# A Two-Helix Minibinder on a Bacterial Receiver Domain

## The surface being covered

The binder covers a largely greasy surface, made of helices and strand ends, with positively charged residues along parts of its rim. It belongs to the target, a bacterial response regulator with a CheY-like receiver domain, a fold that typically passes on signals through phosphorylation.

Target sequence: MPTKYPCGVRAKVTNPRKRITILLAEDTIADQSLMKQALKISRILNNLYIVNDGEELLDYLHRRHQYSDIASSPRPDLILLDWHLPKIDGPEVLQAIKADSNLRRIPIVVLTSSSSEQDIRRSYELGASSYFIKPMTFDALVEAVNTLGEYWFHIVELPPANGNA

On the target, Ile20, Ile22, Leu78, Leu80, Val109 and Phe132 form a nonpolar center. The helix carrying Leu34 and Leu39 lies to one side, and the helix running from Phe138 to Val156 to another. Arg17, Lys18 and Arg43 supply positive charge.

The binder is a 76-residue chain with two helices joined by a loop.

Starting binder sequence: MLTEKEKYEKLYKKLDKEADEFAKYFGAFGDDPDYVPSQKQLIAFIAFIIFMAYVRNFLEEAEEEEEEEEEEEEEQ

The two are predicted to dock like this:
């Protein structure tokens, strides 16, 4: 009698722990729209919040102005940070976040078109969790996807496909 | 003989399948009310989503180029 995956936990275990709050700091409407579409069709429940520049990002995280209500501006589980932002740019924002003891534990993934070794080093020195170069060509995209596949296989502990040997 | 659009469609399907594999694994633990994905799992999922977004962007650009060429021929 199988007991591991009963159908009894389906509707009542729908949301509170599965929902990932993602905060995207991106000034380009086209890139915002692409991220909205990708996350809407993702298989994992998420809530996406978008800010358009570094000033709004810090206002969101510090609960200022239009972001004072926690219900409409919840704490993110992950920040996607464009390295080049208007007003307060990515490096300045990252530095400010990591200096705050309440915020520095939130993982920050940097998104940028820059493949500069200096920018990469600076992002990690400032405390970025990861640095993703926006793929601008098909070859770069294939390379990034292949790298991600290798990274994925080392992170995820899947049940054994062959339970006998 | 793959066009630019076909190359991106093929890559999108590969990414989608890999994201589907992740989601099944993540969903299996979703029945556990105490499960919280690790930081590495969150980053991996977001990486899939980011790259799918860029593949979709390239596909849309290829479609817009086809529409633009058709409009230019009509205006002549």
């Amino acid at each position: 009698m199988p007991t591991k995956y009963p159908c009894g936990v389906r509707a009542k275990v729908t949301n509170p722990r599965k929902r990932i709050t993602i905060l995207l700091a991106e000034d380009t409407i086209a890139d915002q729209s692409l991220m909205k579409q990708a996350l809407k069709i993702s298989r994992i429940l998420n809530n996406l919040y978008i800010v358009n520049d570094g000033e709004e990002l810090l206002d969101y995280l510090h609960r200022r102005h239009q972001y004072s209500d926690i219900a409409s501006s919840p704490r993110p589980d992950l920040i996607l940070l464009d390295w080049h932002l208007p007003k307060i740019d990515g490096p300045e924002v990252l530095q400010a976040i990591k200096a705050d003891s309440n915020l520095r534990r939130i993982p920050i993934v940097v998104l940028t078109s820059s493949s500069s070794e200096q920018d990469i080093r600076r992002s990690y020195e400032l405390g970025a969790s990861s640095y993703f170069i926006k793929p601008m060509t098909f070859d770069a995209l294939v390379e990034a996807v292949n790298t991600l596949g290798e990274y994925w296989f080392h992170i995820v502990e899947l049940p054994p496909a062959n339970g006998n040997a | 003989m793959l066009t630019e659009k076909e190359k991106y469609e093929k890559l999108y399907k590969k990414l989608d399948k890999e994201a589907d594999e992740f989601a099944k694994y993540f969903g299996a633990f979703g029945d556990d009310p105490d499960y919280v994905p690790s930081q590495k799992q969150l980053i991996a999922f977001i990486a899939f989503i980011i790259f799918m977004a860029y593949v979709r962007n390239f596909l849309e650009e290829a479609e817009e180029e086809e529409e633009e060429e058709e409009e230019e021929e009509e205006e002549q």

Every structure and every effect on binding described here is computed, a model's reasonable guess rather than a laboratory measurement.

## The binder's helices and the Ser129 edge

The first candidate carries two mutations: serine in place of Tyr8, on the first helix, and tryptophan in place of Phe58, on the second. The starting design is the reference, and its modelled pose is too uncertain to assign contacts to either residue. The interaction between the target and this variant is predicted to suffer, so the reference stays. The new residues have no dependable contacts either, and the model offers no structural explanation.

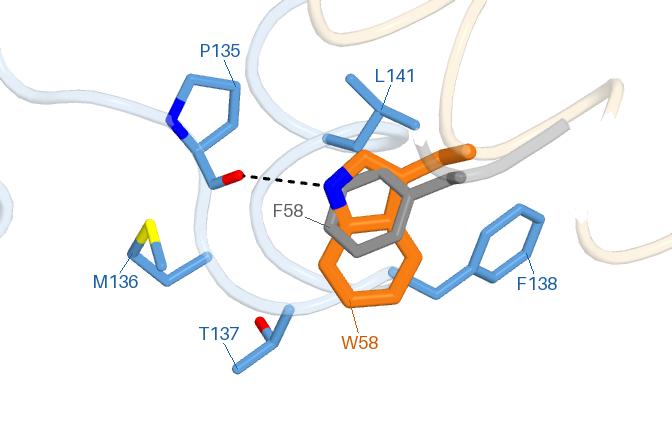
Tryptophan in place of the binder's Phe58 (old side chain gray, new one orange), near target residues Pro135, Met136, Thr137, Phe138 and Leu141 (blue). Throughout, dashed lines are the polar contacts of just the one model drawn; the discussion ignores those that don't recur across predictions.

The next candidate puts glutamate in place of Gln39 and isoleucine in place of Phe48, both on the second helix and both without readable contacts beforehand. Of the two, the reference and this variant, the better predicted binder is the variant, which becomes the new reference. Glu39 now rests against the target's Pro107 and hydrogen-bonds to Ser129, while Ile48 only grazes Leu148. A polar side chain plausibly suits Ser129, but the two mutations came together and cannot be credited separately.

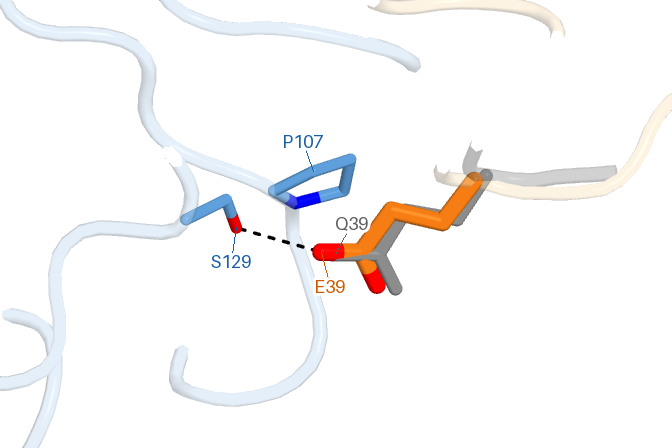
Glutamate in place of the binder's Gln39, with target residues Pro107 and Ser129.

Three mutations follow: glutamate in place of Asp16, glutamate in place of Ile43 and valine in place of Phe45. In the reference, Asp16 forms a salt bridge with the target's Arg43, Ile43 packs against Val109 and Phe132, and Phe45 lies on Ile44. The computed effect on binding is unfavorable, and the reference is kept. None of the three new residues has a reliable contact. Placing a charge at 43, among nonpolar target residues, is a likely cost, though the trio does not isolate it.

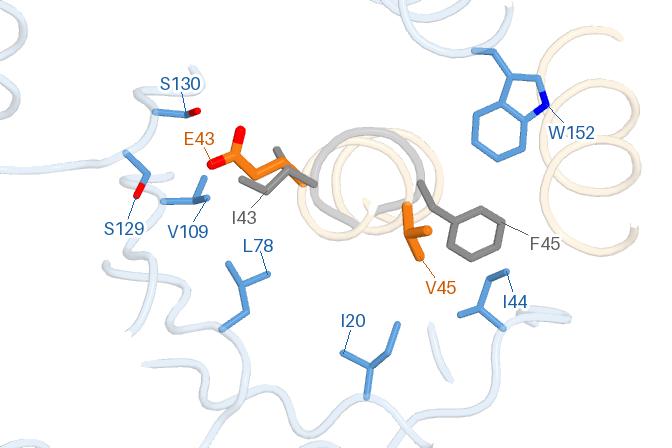
Glutamate in place of Ile43 and valine in place of Phe45 on the binder, with target residues Ile20, Ile44, Leu78, Val109, Ser129, Ser130 and Trp152.

## Around Arg43 and the long target helix

Here tyrosine stands in place of Met52 and isoleucine in place of Glu60. Met52 makes slight contact with the target's Arg43; Glu60 has no steady partner. There is reason to expect, from the model, that this pair makes binding stronger, and both mutations are carried forward. Tyr52 hydrogen-bonds to Arg43, an interaction methionine is poorly equipped to make, while Ile60 still touches nothing steadily. The pose also shifts: the binder's Ile50 gains Phe132 and Arg56 gains a hydrogen bond to Gln37, but Ile43 gives up Val109. The benefit therefore cannot be pinned on Tyr52 alone.

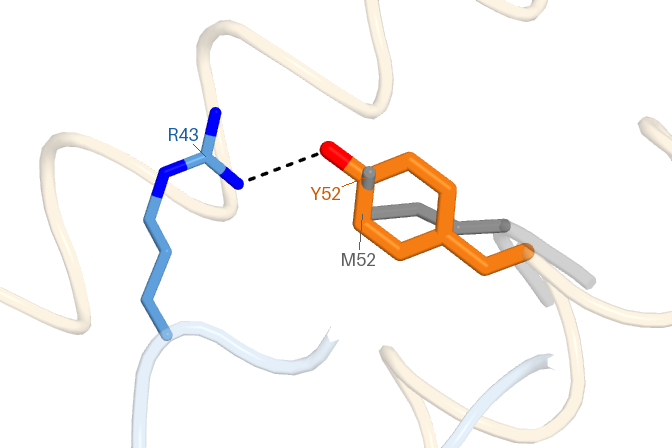
Tyrosine in place of the binder's Met52, with target residue Arg43.

On the first helix, methionine now replaces Leu11 and threonine replaces Gly27. Leu11 packs against the target's Phe138, Leu141, Val142 and Val145; Gly27 lightly meets Arg17. This variant shows poorer predicted binding, and the reference stands. Met11 keeps all four neighbors, while Thr27 loses its slight contact. Elsewhere, Phe51 gains Leu141 and Ile50 loses Met35. These small changes do not clearly explain the result.

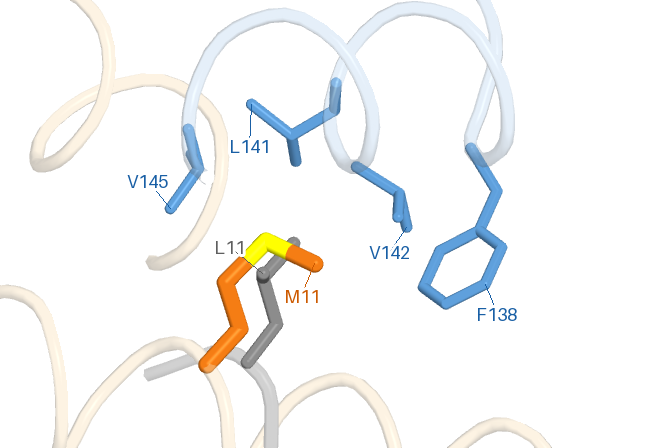
Methionine in place of the binder's Leu11, with target residues Phe138, Leu141, Val142 and Val145.

The same helix then receives arginine in place of Ala19 and lysine in place of Tyr25. Ala19 sits lightly beside the target's Arg43, and Tyr25 packs against Trp152 and Val156. If tested, this candidate would be expected to come out behind the reference, which remains. Arg19 hydrogen-bonds to the backbone of Ile41 but lies close to Arg43, while Lys25 keeps Val156 and loses Trp152. The pose shifts too. Repulsion between the two arginines is a plausible contributor.

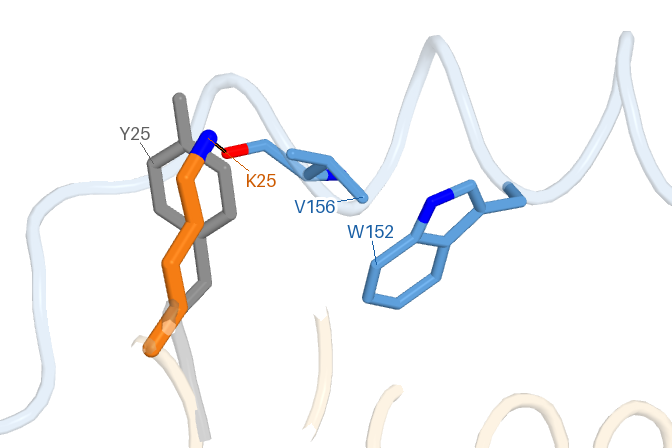
Lysine in place of the binder's Tyr25, with target residues Trp152 and Val156.

## The Trp152 face

Next come methionine in place of Glu18, lysine in place of Pro33 in the loop, and tyrosine in place of Val55. Glu18 only brushes the target's Gly149 and Trp152, Pro33 has no steady contact, and Val55 packs on Leu141. The interaction between the target and this variant is predicted to benefit, and all three mutations join the reference. Met18 packs on Leu148 and Trp152; Lys33 is merely near Lys18, and Tyr55 lightly meets Phe138 and Leu141. The binder's Glu21 also gains a hydrogen bond to Trp152. A nonpolar side chain at 18 fits these greasy neighbors better than a charged one, which may help, but the three changes are not separated.

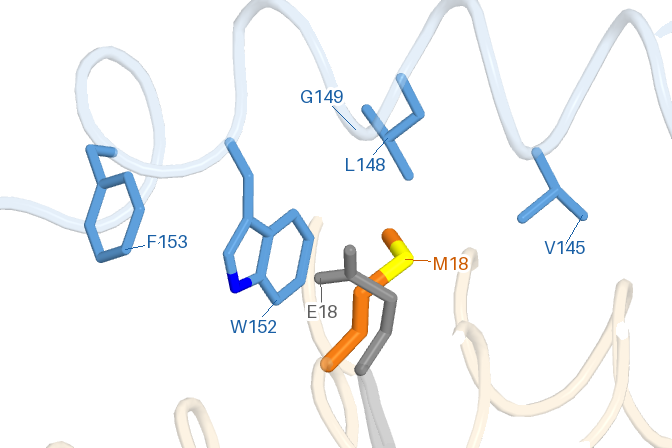
Methionine in place of the binder's Glu18, with target residues Val145, Leu148, Gly149, Trp152 and Phe153.

Another triple puts asparagine in place of Ala23, glutamate in place of Ala44 and valine in place of Phe58. Ala23 packs on the target's Arg43, Ala44 on Trp152, and Phe58 on Met136, Thr137, Phe138 and Leu141. Of the two, the better predicted binder is the reference, by a wide margin, so nothing changes. Asn23 gains hydrogen bonds to the backbone of Arg43 and Leu45, and Glu44 moves to Leu148, but Val58 has no steady contact. The pose shifts, and Met18, Glu21 and Phe22 all lose Trp152. Valine's smaller size probably contributes to the loss around 58, although the other mutations are entangled with it.

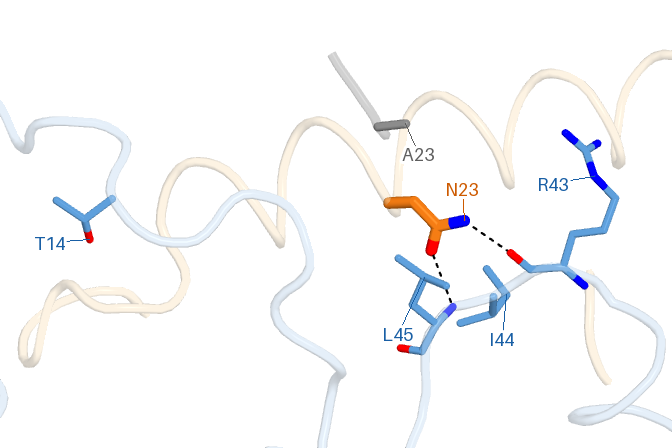
Asparagine in place of the binder's Ala23, with target residues Thr14, Arg43, Ile44 and Leu45.

Leucine in place of Phe29, glutamine in place of Glu39 and glutamine in place of Ala44 make up the following candidate. Phe29 has no steady contact, Glu39 packs on the target's Pro107 and Ser129 with a hydrogen bond to the serine, and Ala44 packs on Trp152. The computed effect on binding is about null, and the reference is retained. Gln39 preserves the packing on Pro107 and the hydrogen bond to Ser129, so a negative charge seems unnecessary for that contact. Gln44 reaches Val156 as well as Trp152, and Leu29 brushes Lys18. Glu21's hydrogen bond to Trp152 disappears, while new contacts form with the target's Tyr5 and Pro6.

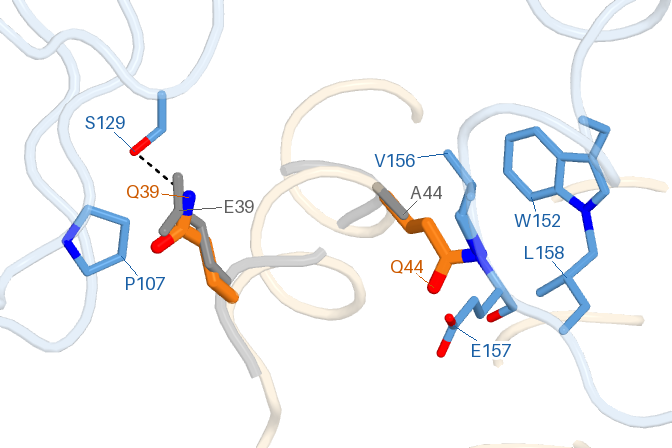
Glutamine in place of Glu39 and of Ala44 on the binder, with target residues Pro107, Ser129, Trp152, Val156, Glu157 and Leu158.

## The Leu34 helix, the center and the tail

On the second helix, glutamine replaces Lys40, glutamine replaces Ile49 and glycine replaces Ala53. Lys40 lightly touches the target's Ile155 and Glu157, Ile49 packs on Ala38 and Leu39, and Ala53 packs on Leu34. There is reason to expect, again from the model, stronger binding, and the three mutations are carried forward. Gln49 keeps Leu39 and adds Ser42, a polar neighbor that may suit its amide. Gln40 retains only a slight contact with Ile155, and Gly53 just meets Leu34 and Ala38. No single change can claim the gain.

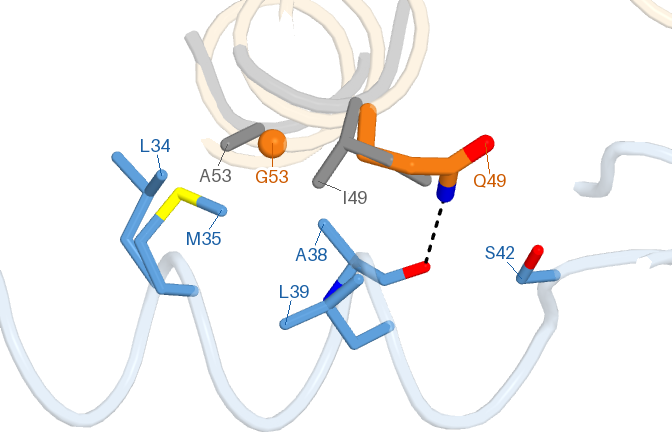
Glutamine in place of Ile49 and glycine in place of Ala53 on the binder, with target residues Leu34, Met35, Ala38, Leu39 and Ser42.

Alanine in place of Gly30 is now paired with asparagine in place of Leu42. Gly30 has no steady contact, whereas Leu42 packs on the target's Ile20 and Asp77. This variant shows much poorer predicted binding, and the reference holds. Ala30's backbone hydrogen-bonds to Asn15, but Asn42 has only slight contacts with Ile20, Asp77 and Leu78. Phe26, Ile46 and Phe51 also lose nonpolar partners. Asparagine's polarity is a likely handicap beside Ile20, though the pair leaves some doubt.

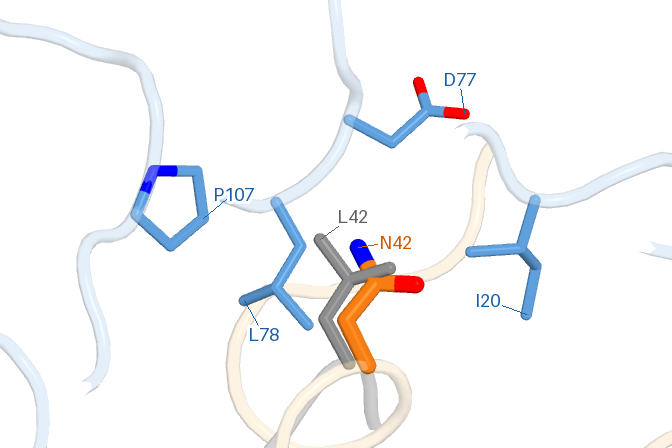
Asparagine in place of the binder's Leu42, with target residues Ile20, Asp77, Leu78 and Pro107.

Glutamate in place of Asp16, leucine in place of Ala19 and threonine in place of Glu63 come next. Asp16 holds its salt bridge with the target's Arg43, Ala19 lightly touches that arginine, and Glu63 packs on Lys4 and hydrogen-bonds to its backbone. If tested, this candidate should, by prediction, fall behind the reference, which is unchanged. Glu16 keeps the salt bridge and Leu19 packs on Arg43, but Thr63 has no steady contact. The shorter threonine may simply lose Lys4; the other mutations could matter too.

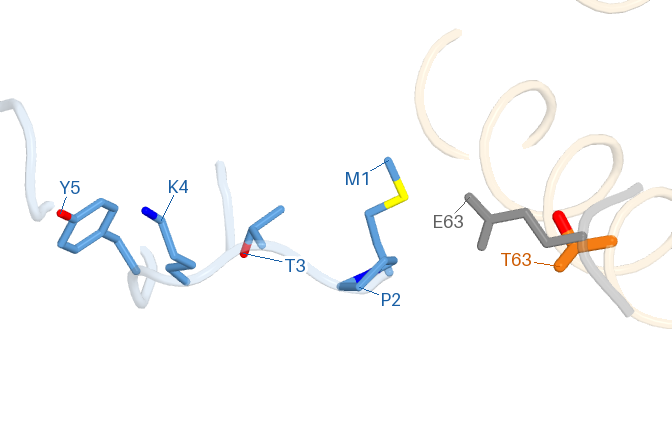
Threonine in place of the binder's Glu63, with target residues Met1, Pro2, Thr3, Lys4 and Tyr5.

A single mutation, alanine in place of Asn57, tests a residue that lightly meets the target's Leu34. The interaction between the target and this variant is predicted to be essentially unaffected, and the reference keeps Asn57. Ala57 makes the same light contact, so the asparagine's polar group appears to matter little here.

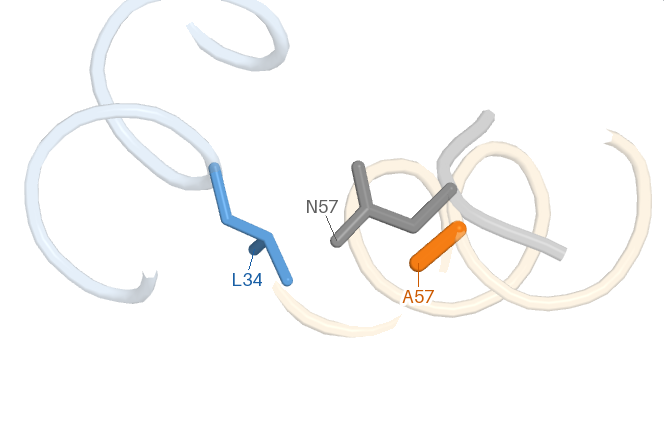
Alanine in place of the binder's Asn57, with target residue Leu34.

The following candidate has methionine in place of Gln40, isoleucine in place of Leu42 and valine in place of Ile46. Gln40 grazes the target's Ile155, Leu42 packs on Ile20 and Asp77, and Ile46 packs on Ile22, Leu78, Leu80 and Val109. Of the two, the better predicted binder is the reference, so it stays. Met40 packs more firmly on Ile155, but Ile42 exchanges its partners for Leu78, and Val46 loses Val109. Valine's smaller side chain may fill the center less well, though the three effects are not separated.

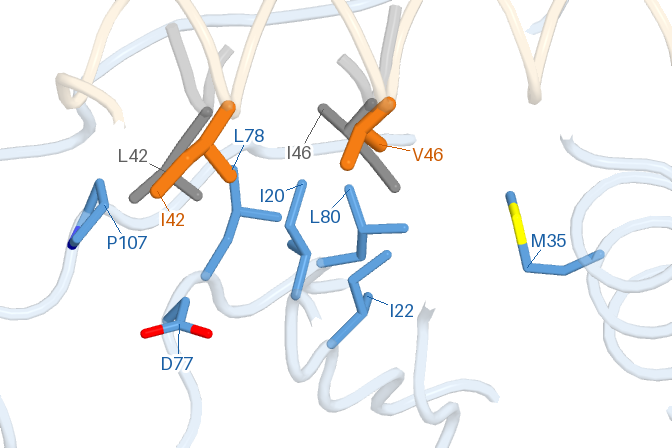
Valine in place of Ile46 and isoleucine in place of Leu42 on the binder, with target residues Ile20, Ile22, Met35, Asp77, Leu78, Leu80 and Pro107.

Histidine in place of Tyr12 and glutamine in place of Arg56 address two outlying spots. Tyr12 packs on the target's Pro6 and Gly8 and hydrogen-bonds to the backbone of Gly8; Arg56 packs on Gln37. The computed effect on binding is roughly null, and neither mutation is adopted. His12 loses its steady contacts, while Gln56 lightly meets Gln37, Ala38 and Ile41. The binder's Asp20 gains a salt bridge with Arg43, which might offset some of the loss.

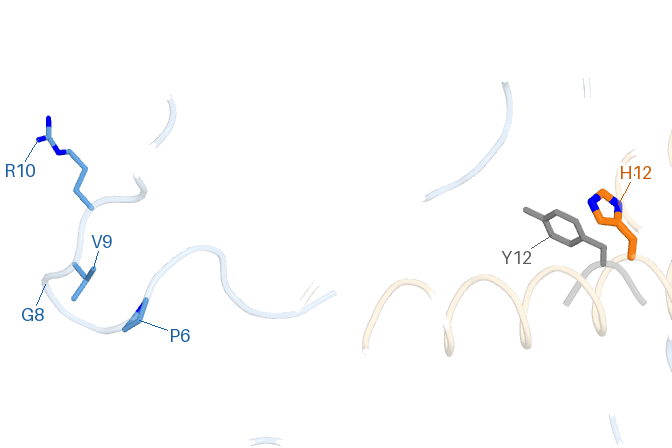
Histidine in place of the binder's Tyr12, with target residues Pro6, Gly8, Val9 and Arg10.

## The Lys18 edge and the Phe138 patch

Leucine in place of Gly30 is a lone mutation near the end of the first helix, where glycine has no steady contact. There is reason to expect, by the model's reckoning, stronger binding, and Leu30 enters the reference. It packs on the target's Lys18, Ile20 and Ile44, with a backbone-to-backbone hydrogen bond to Lys18. Nearby, Lys33 and Pro37 gain contacts with Pro16 and Lys18, respectively. The larger nonpolar side chain probably helps by covering the isoleucines.

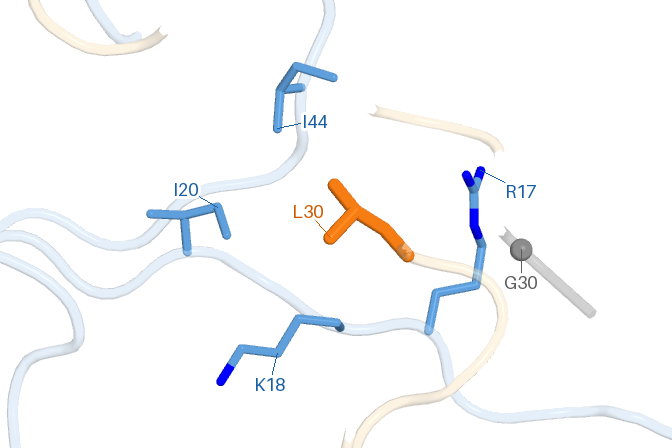
Leucine in place of the binder's Gly30, with target residues Arg17, Lys18, Ile20 and Ile44 and the old binder laid onto the new pose.

Methionine in place of Leu11, alanine in place of Phe22 and alanine in place of Tyr55 are then combined. Leu11 packs on the target's Phe138, Leu141, Val142 and Val145, Phe22 on Trp152, and Tyr55 on Phe138. This variant shows much poorer predicted binding, and the reference stands. Met11 loses Phe138, Ala55 only brushes Leu141, and Ala22 still packs on Trp152. The pose shifts, and Leu30 loses its hydrogen bond to Lys18 and its packing on both isoleucines. Removing two aromatic side chains probably costs nonpolar contact, but the individual shares are unknown.

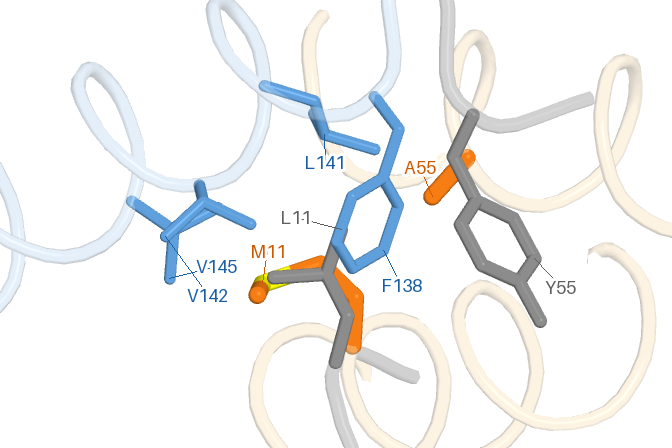
Methionine in place of Leu11 and alanine in place of Tyr55 on the binder, with target residues Phe138, Leu141, Val142 and Val145.

## The assembled interface

The overall best is the reference with Leu30, predicted to bind far better than the starting design. It combines Met18, Leu30, Lys33, Glu39, Gln40, Ile48, Gln49, Tyr52, Gly53, Tyr55 and Ile60.

Final binder sequence: MLTEKEKYEKLYKKLDKMADEFAKYFGAFLDDKDYVPSEQQLIAFIAIQIFYGYYRNFLIEAEEEEEEEEEEEEEQ

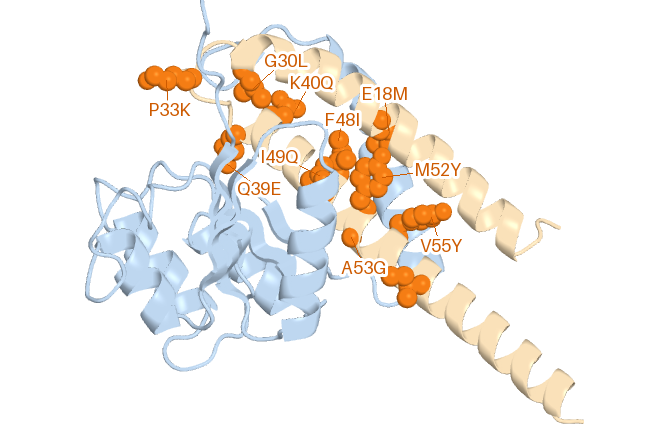
The whole final complex, with the target in pale blue, the binder in pale orange and the side chains that differ from the start as orange spheres.

## What this target wants from a binder

The predictions favor a nonpolar core facing the target's central strands and long helix. On the binder, Leu11, Leu42, Ile43, Phe45, Ile46, Ile50, Phe51 and Phe58 carry much of it. Substitutions tried at 11, 42, 43, 45, 46 and 58 all fall in weaker candidates, but always in company, so each position's share remains uncertain. Met18 and the aromatic Phe22 and Tyr25 suit the area around Trp152 and Val156.

The clearest single lesson is at 30, where leucine outperforms glycine by covering Ile20 and Ile44. At the polar edges, Asp16 pairs with Arg43, Tyr52 sits near it, and either glutamate or glutamine at 39 can reach Ser129. Position 57 tolerates alanine, and the combined changes at 12 and 56 are also tolerated.

What the predictions advise against is charge or strong polarity at 42 and 43, shrinking the large side chains that cover Phe138 and Trp152, and adding positive charge beside Arg43. Apart from the isolated results at 30 and 57, these remain inferences from mutations made together.